The starting design is a 74-residue minibinder that lays two helices against a CBM20 domain-containing protein from Gammaproteobacteria.

Target sequence: MPASGRRAGSVVTVIVAKYDVGFGNSLYIRGEGAGLSWDTSVLMKNVENDVWVWTTNEMTEGMVSFKFLINDSTEHWSSGDNLSASAGETTTVSPSF

Starting design: DEEEEEETAEARRRRNRRLVIRFFERLIRRYQGQLRDIERNGGMSAAEARALKERLEEKIETLQAIIEALRANA

A model of the two together, with the target as the first chain:
Amino acid sequence: MPASGRRAGSVVTVIVAKYDVGFGNSLYIRGEGAGLSWDTSVLMKNVENDVWVWTTNEMTEGMVSFKFLINDSTEHWSSGDNLSASAGETTTVSPSF
Amino acid sequence: DEEEEEETAEARRRRNRRLVIRFFERLIRRYQGQLRDIERNGGMSAAEARALKERLEEKIETLQAIIEALRANA
């Protein structure tokens, strides 16, 4: 095995959500894995009107399970089943509410 | 369980990563242009200009960090 491997500590996982939540509103993510919780939301980063990003470098393998919330409101969960994303990949989704 | 599908999937992951990086780079260039417009035109108050600059710079920083991480994943 090469001594200077970089495969464990430099992996980043990216979730991109495409959804326009409207002026003054924000998108949050909840889930399981990589420090996510179904009880505590994480505010996503807004990089364009309808593009929201969450990243983590805490997972080196496996998957995270997740859904979205508008304004951290349990009355406004994204519809459908839980989504999943694999460690080290960029996953782009277009949630519905 | 085709071995050829494994190579195709890896190529697809690499292509998707490149497309995402290219998209984020386009956003950075757009925001950098907006920063230059603020400095040149001065059509807003100093407080408004400062707030917009901070917001744009934060978006650029975020995108650059993501791009750097995506390139390191290779």

On the binder's first helix, Arg13 and Val20 rest against the target's Glu89 and Thr90. Further along, Leu27 lies against target Glu48, Arg30 forms a salt bridge with it, and Tyr31 hydrogen-bonds to the backbone of target Val47. On the second helix, Thr62, Leu63, Ile66 and Ala69 meet the target's Lys45, Val47, Val53 and Val12, respectively. Near the binder's C-terminus, Ala72 makes a backbone hydrogen bond with target Arg6, while Asn73 touches target Val11 and Val12 and bonds to the latter's backbone.

All structures and changes in binding described here come from computation, not experiment. Each trial modifies the baseline, meaning the best design so far, and substitutions always refer to binder residues.

## Trial 1: Glu58Arg and Ala72Gly

With Glu58Arg and Ala72Gly, predicted affinity is lower. Glu58 has no steady target contact, whereas Ala72 bonds to target Arg6, and the variant cannot be placed reliably. Glycine may loosen the end of the second helix, but the charge reversal could also contribute.

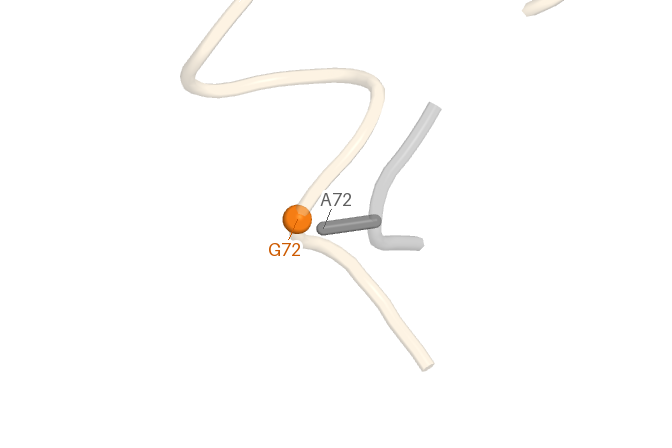
Ala72Gly, with no target residue near enough to draw; close-ups show old side chains in gray, new ones in orange and target residues in blue. These views use one predicted model apiece and draw its polar contacts as dashes; the discussion ignores those that don't recur across predictions.

## Trial 2: Arg30Lys and Leu63Met

Arg30Lys together with Leu63Met gives much higher predicted affinity. Lysine keeps the salt bridge to target Glu48, and methionine still covers target Val47. The binder's Phe24 and Lys59 also gain contacts with target Val53 and Val47, respectively. Flexible methionine may let the helices settle closer, although neither substitution is tested alone. Both enter the baseline.

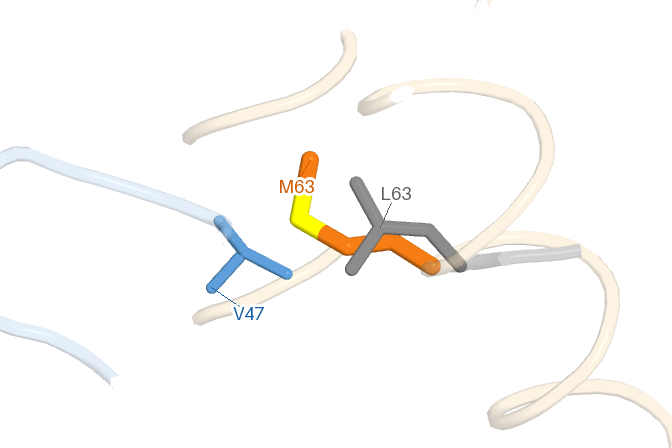
Leu63Met beside target Val47.

## Trial 3: Phe24Ser

Predicted affinity is far lower with Phe24Ser, which is discarded. The phenyl ring rests on target Val53, and without it no dependable binding arrangement emerges. Serine is probably too small and polar to cover this hydrophobic strand surface.

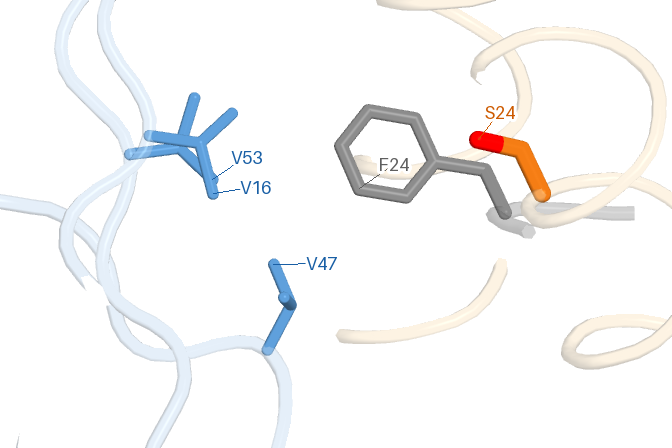
Phe24Ser, superimposed on the baseline pose, with target Val16, Val47 and Val53.

## Trial 4: Lys59Arg

Lys59Arg yields higher predicted affinity and is carried forward. Lysine hydrogen-bonds to the side chain and backbone of target Asn46 and touches Val47. Arginine gives up the backbone bond but adds close contact and a salt bridge with target Glu48, plausibly because its broad guanidinium group can span several partners. Binder Tyr31 also gains a hydrogen bond to that glutamate, and binder Thr62 reaches target Val47.

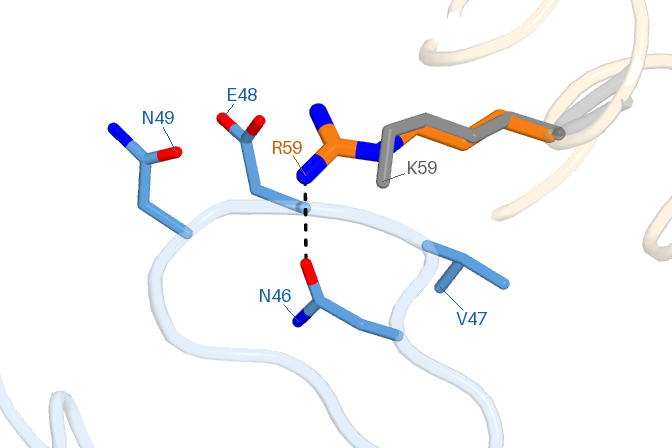
Lys59Arg among target Asn46, Val47, Glu48 and Asn49.

## Trial 5: Asn73Leu

Asn73Leu leaves predicted affinity much lower. Asparagine sits against target Val11 and Val12 and hydrogen-bonds to the Val12 backbone, while the leucine variant has no well-defined placement. Leucine is similar in size but has no amide, suggesting that the polar bond matters even among valines.

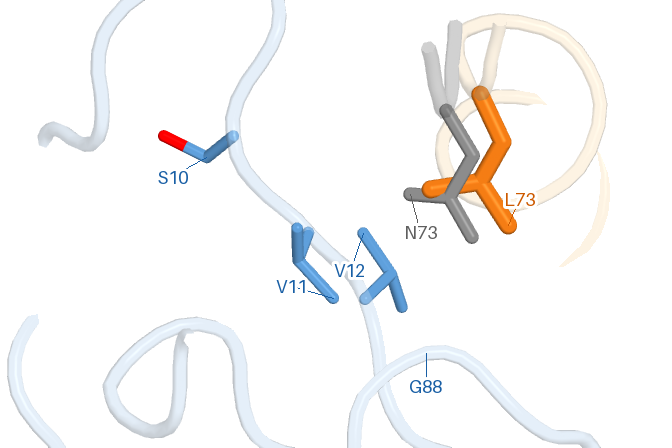
Asn73Leu near target Ser10, Val11, Val12 and Gly88.

## Trial 6: Arg13Tyr and Ile66Met

When Arg13Tyr accompanies Ile66Met, predicted affinity is sharply lower. In the baseline, Arg13 lies along the target's Gly88 and Glu89, and Ile66 covers its Val53 and Thr55. The variant's position is uncertain. Removing positive charge near a glutamate could be responsible, as could losing isoleucine's branched shape.

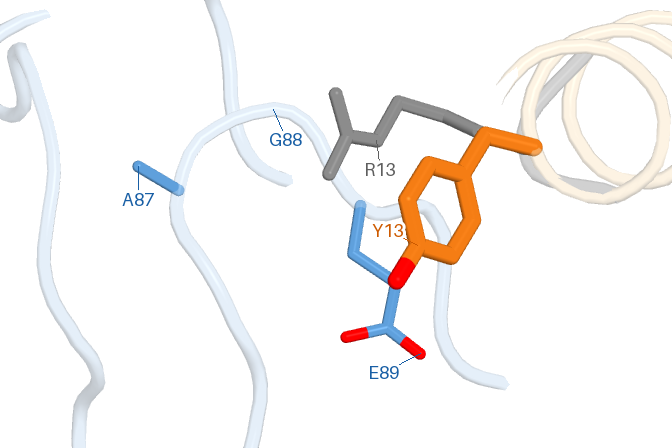
Arg13Tyr, overlaid on the baseline pose, beside target Ala87, Gly88 and Glu89.

## Trial 7: Arg13Tyr and Asn73Ile

Pairing Arg13Tyr with Asn73Ile also gives far lower predicted affinity, with no convincing complex. Like leucine, isoleucine lacks the amide to bond with the backbone of target Val12. That loss might suffice, so the cost of replacing arginine beside target Glu89 remains unknown.

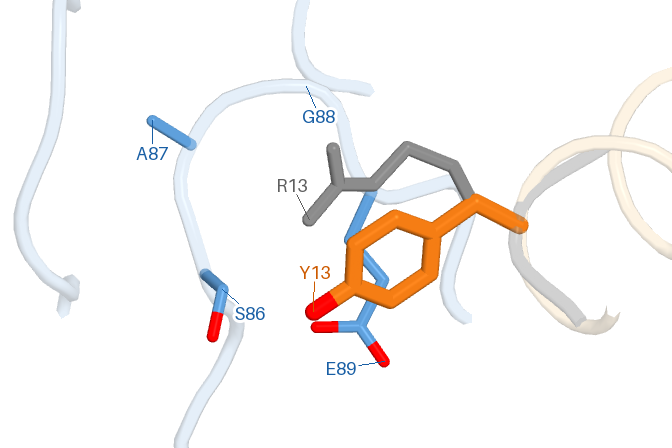
Arg13Tyr, placed on the baseline pose, with target Ser86, Ala87, Gly88 and Glu89.

## Trial 8: Arg17Met and Val20Thr

Arg17Met and Val20Thr leave predicted affinity essentially unchanged. Arg17 only grazes target Thr90, and methionine makes no lasting contact. Threonine preserves valine's contact with Thr90 and adds a hydrogen bond. Possibly offsetting this, binder Arg59 loses its salt bridge, and binder Thr62 and Leu70 lose touch with target Val47 and Val14, respectively. The baseline stands.

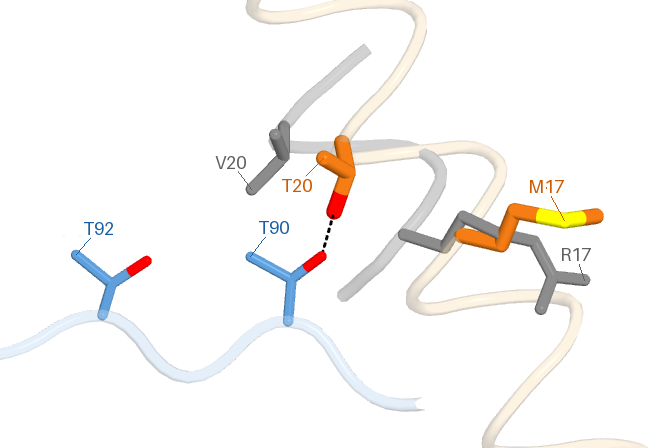
Val20Thr and Arg17Met near target Thr90 and Thr92.

## Trial 9: Asn73Trp

With Asn73Trp, predicted affinity is far lower. A backbone hydrogen bond with target Arg6 replaces asparagine's contacts with target Val11 and Val12. The binder also loses the Arg59 salt bridge, the Thr62 contact with target Val47 and the Ile66 contact with target Val53. As with leucine and isoleucine, the missing amide is a likely cause, and the bulky ring may additionally displace the second helix.

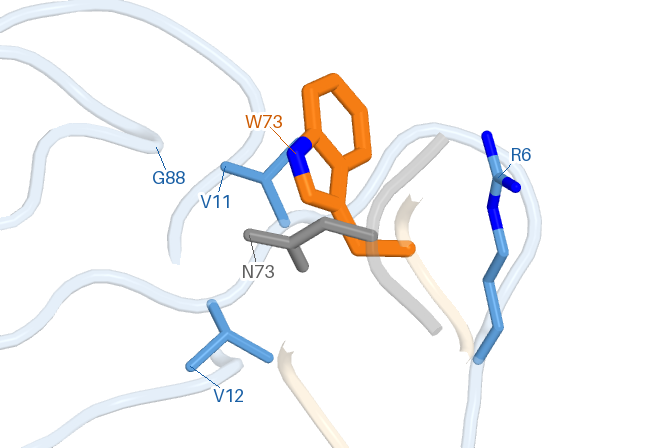
Asn73Trp with target Arg6, Val11, Val12 and Gly88.

## Trial 10: Arg13Ala and Asn73Leu

The combination of Arg13Ala and Asn73Leu has much lower predicted affinity and no reliable placement. It removes the long side chain beside target Glu89 and the amide facing target Val12. Since Asn73Leu alone causes a large loss, this reveals little about alanine.

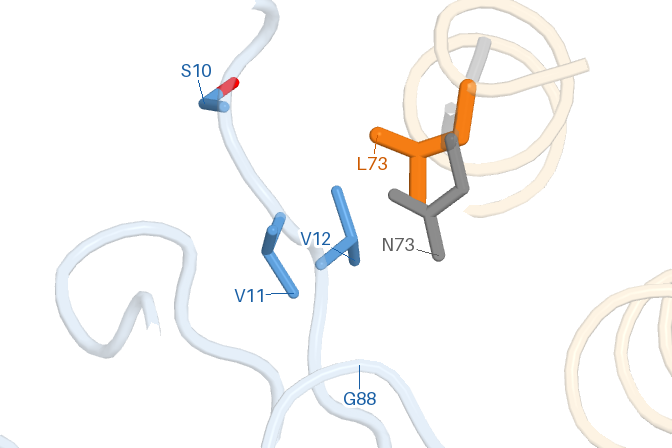
Asn73Leu, from the double variant, beside target Ser10, Val11, Val12 and Gly88.

## Trial 11: Leu27Met and Ile66Ala

Predicted affinity is much lower for Leu27Met with Ile66Ala, and the complex is poorly defined. Leu27 only brushes target Val47 and Glu48, whereas Ile66 sits against target Val53 and Thr55. A gap left by alanine seems the likelier cause, although the substitutions are not separated.

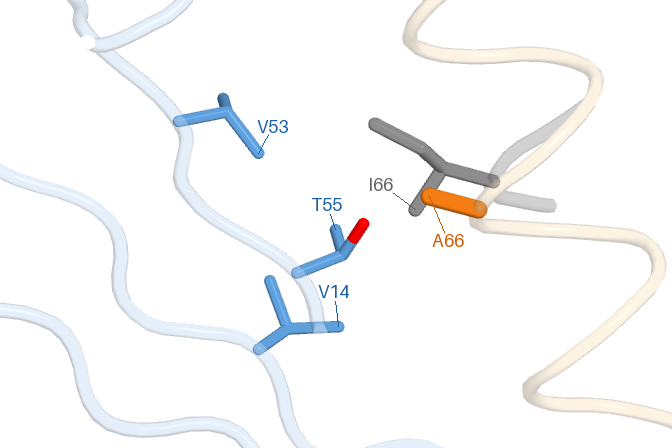
Ile66Ala facing target Val14, Val53 and Thr55.

## Trial 12: Arg59Lys and Met63Arg

Arg59Lys and Met63Arg bring far lower predicted affinity, with no trustworthy arrangement on the target. Returning to lysine presumably forfeits the salt bridge to target Glu48, but an earlier baseline accommodates Lys59 and differs from this variant only at position 63. That implicates Met63Arg, which probably forces a charge against hydrophobic target Val47.

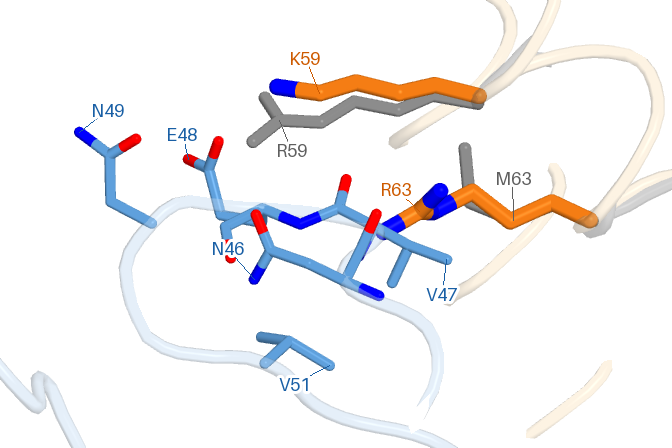
Arg59Lys and Met63Arg, superimposed on the baseline pose, with target Asn46, Val47, Glu48, Asn49 and Val51.

## Trial 13: Arg59His and Leu70Val

Arg59His plus Leu70Val makes predicted affinity much lower and leaves the binder's position unresolved. Histidine, shorter and mostly neutral, is unlikely to reproduce arginine's bonds to target Asn46 and Glu48. Valine may likewise fall short of target Val12 and Val14, which Leu70 covers. Either could account for the loss.

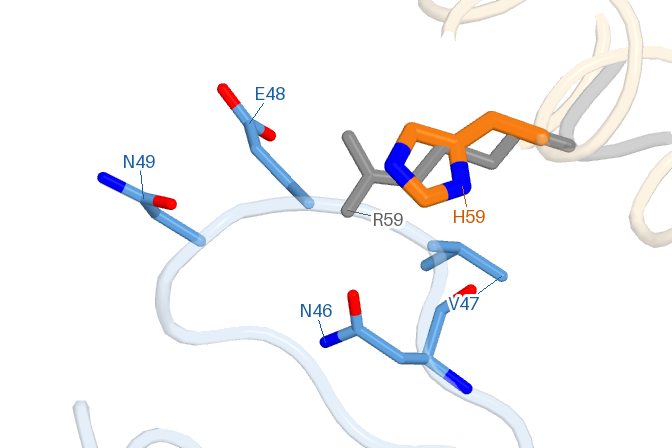
Arg59His near target Asn46, Val47, Glu48 and Asn49.

## Trial 14: Arg55His

Arg55His alone gives far lower predicted affinity. Arginine makes only glancing contact with target Asn46 and Asn49, and histidine makes no consistent contact. The salt bridge between binder Arg59 and target Glu48 disappears, but it also does so in trial 8 without a net penalty. The contacts therefore leave the size of this loss unexplained.

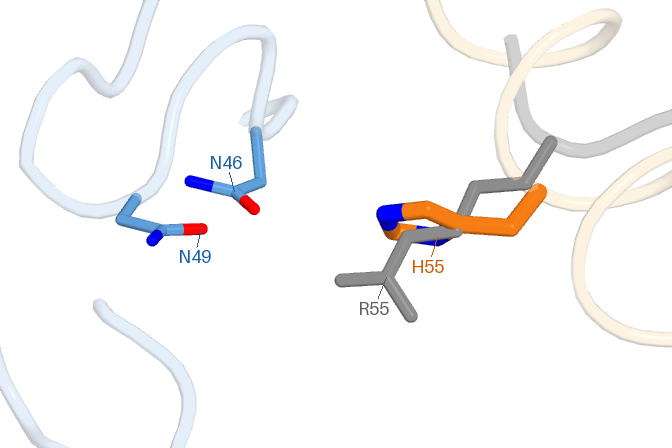
Arg55His beside target Asn46 and Asn49.

## Trial 15: Arg13Leu and Tyr31Trp

For Arg13Leu with Tyr31Trp, predicted affinity is sharply lower, and no clear binding mode is found. Tyr31 hydrogen-bonds to target Glu48 and the Val47 backbone, where tryptophan may be too bulky. Leucine also removes the charge near target Glu89, so the cause is ambiguous.

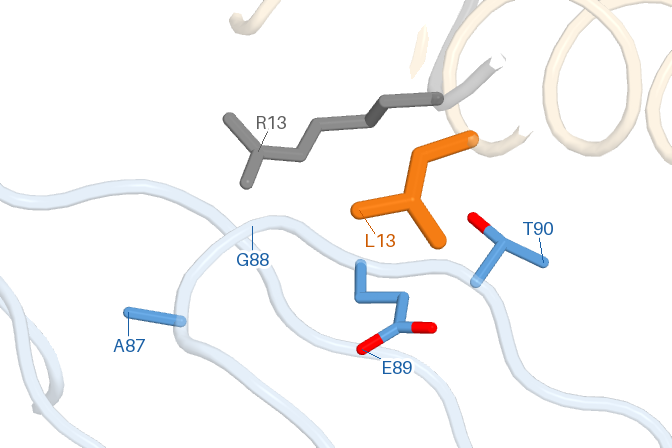
Arg13Leu, overlaid on the baseline pose, with target Ala87, Gly88, Glu89 and Thr90.

## Trial 16: Phe23Leu and Tyr31His

Phe23Leu and Tyr31His give higher predicted affinity, and both join the baseline. Leucine gives up phenylalanine's contact with target Val51 and just reaches target Lys18. Histidine keeps the bond to the backbone of target Val47 but loses that to Glu48. Meanwhile, binder Val20 and Arg59 settle against target Val16 and Asn46, respectively. The smaller side chains may permit a closer fit, though neither can be credited individually.

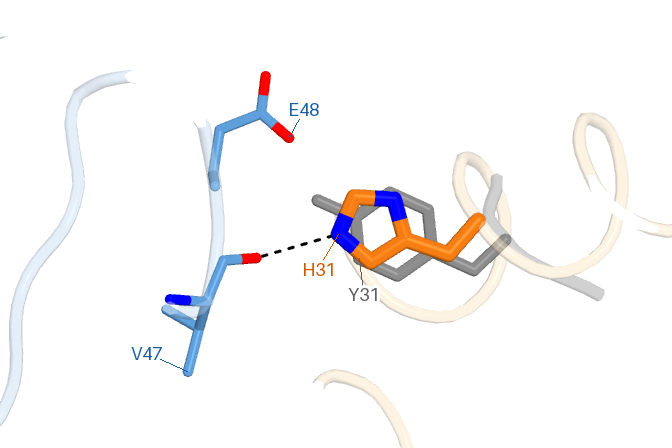
Tyr31His beside target Val47 and Glu48.

## Trial 17: Asn16Lys

Predicted affinity is about the same with Asn16Lys, which is not retained. Asparagine scarcely meets target Thr90, whereas lysine lies against it and forms a salt bridge with target Glu89. At this edge of the interface, the ion pair may only repay the cost of shedding water and restraining a flexible side chain.

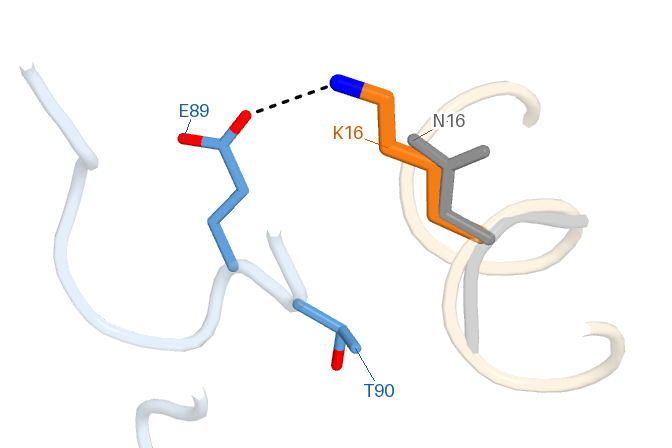
Asn16Lys with target Glu89 and Thr90.

## Trial 18: Leu27Ile

Leu27Ile makes no appreciable difference to predicted affinity, so leucine stays. Isoleucine retains the contact with target Glu48 and adds target Val51. Binder Lys30 also gains close contact with that glutamate, while binder Arg59 trades a hydrogen bond to target Asn49 for one to the Asn46 backbone. The two isomers appear to serve similarly here.

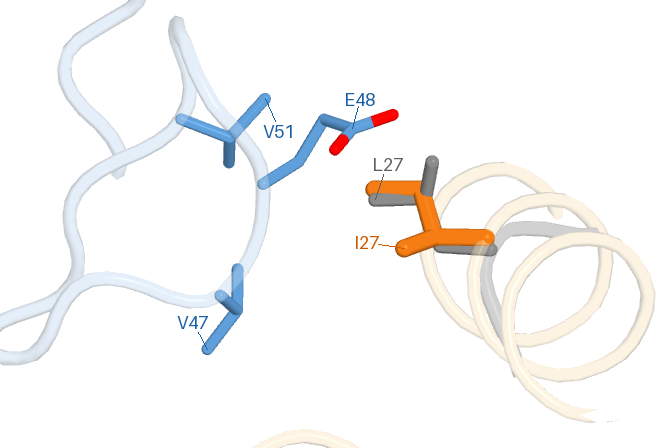
Leu27Ile near target Val47, Glu48 and Val51.

## The final design and the target's preferences

The best design is that of trial 16, which carries Phe23Leu, Arg30Lys, Tyr31His, Lys59Arg and Leu63Met. Its interface is modelled with confidence, and its predicted affinity is far higher than that of the starting design.

Final design: DEEEEEETAEARRRRNRRLVIRLFERLIRKHQGQLRDIERNGGMSAAEARALKERLEERIETMQAIIEALRANA

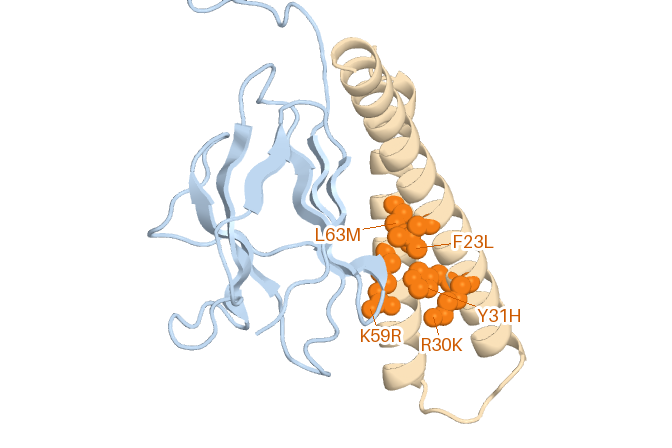
The final complex, with the target in pale blue, the binder in pale orange and side chains that differ from the start as orange spheres.

The predictions favor hydrophobic cover for the target's valines: binder Phe24 and Ile66 on Val53, Met63 on Val47, and Ala69 and Leu70 on Val12. Around this core, they favor positive charge facing target Glu48, supplied by binder Lys30 and especially Arg59, which also bonds to the target's Asn46 and Asn49. Hydrogen bonds to the target backbone complete the interface, from binder His31 to Val47 and binder Asn73 to Val12.

The clearest changes to avoid are a small polar residue at binder position 24, a charge at 63, a hydrophobic replacement for Asn73, and histidine in place of Arg55. Keeping Arg13, Ile66 and Leu70 is prudent, although they are only ever changed alongside other residues. Extra polar contacts with the target's Glu89 and Thr90 bring no predicted gain in the variants tried.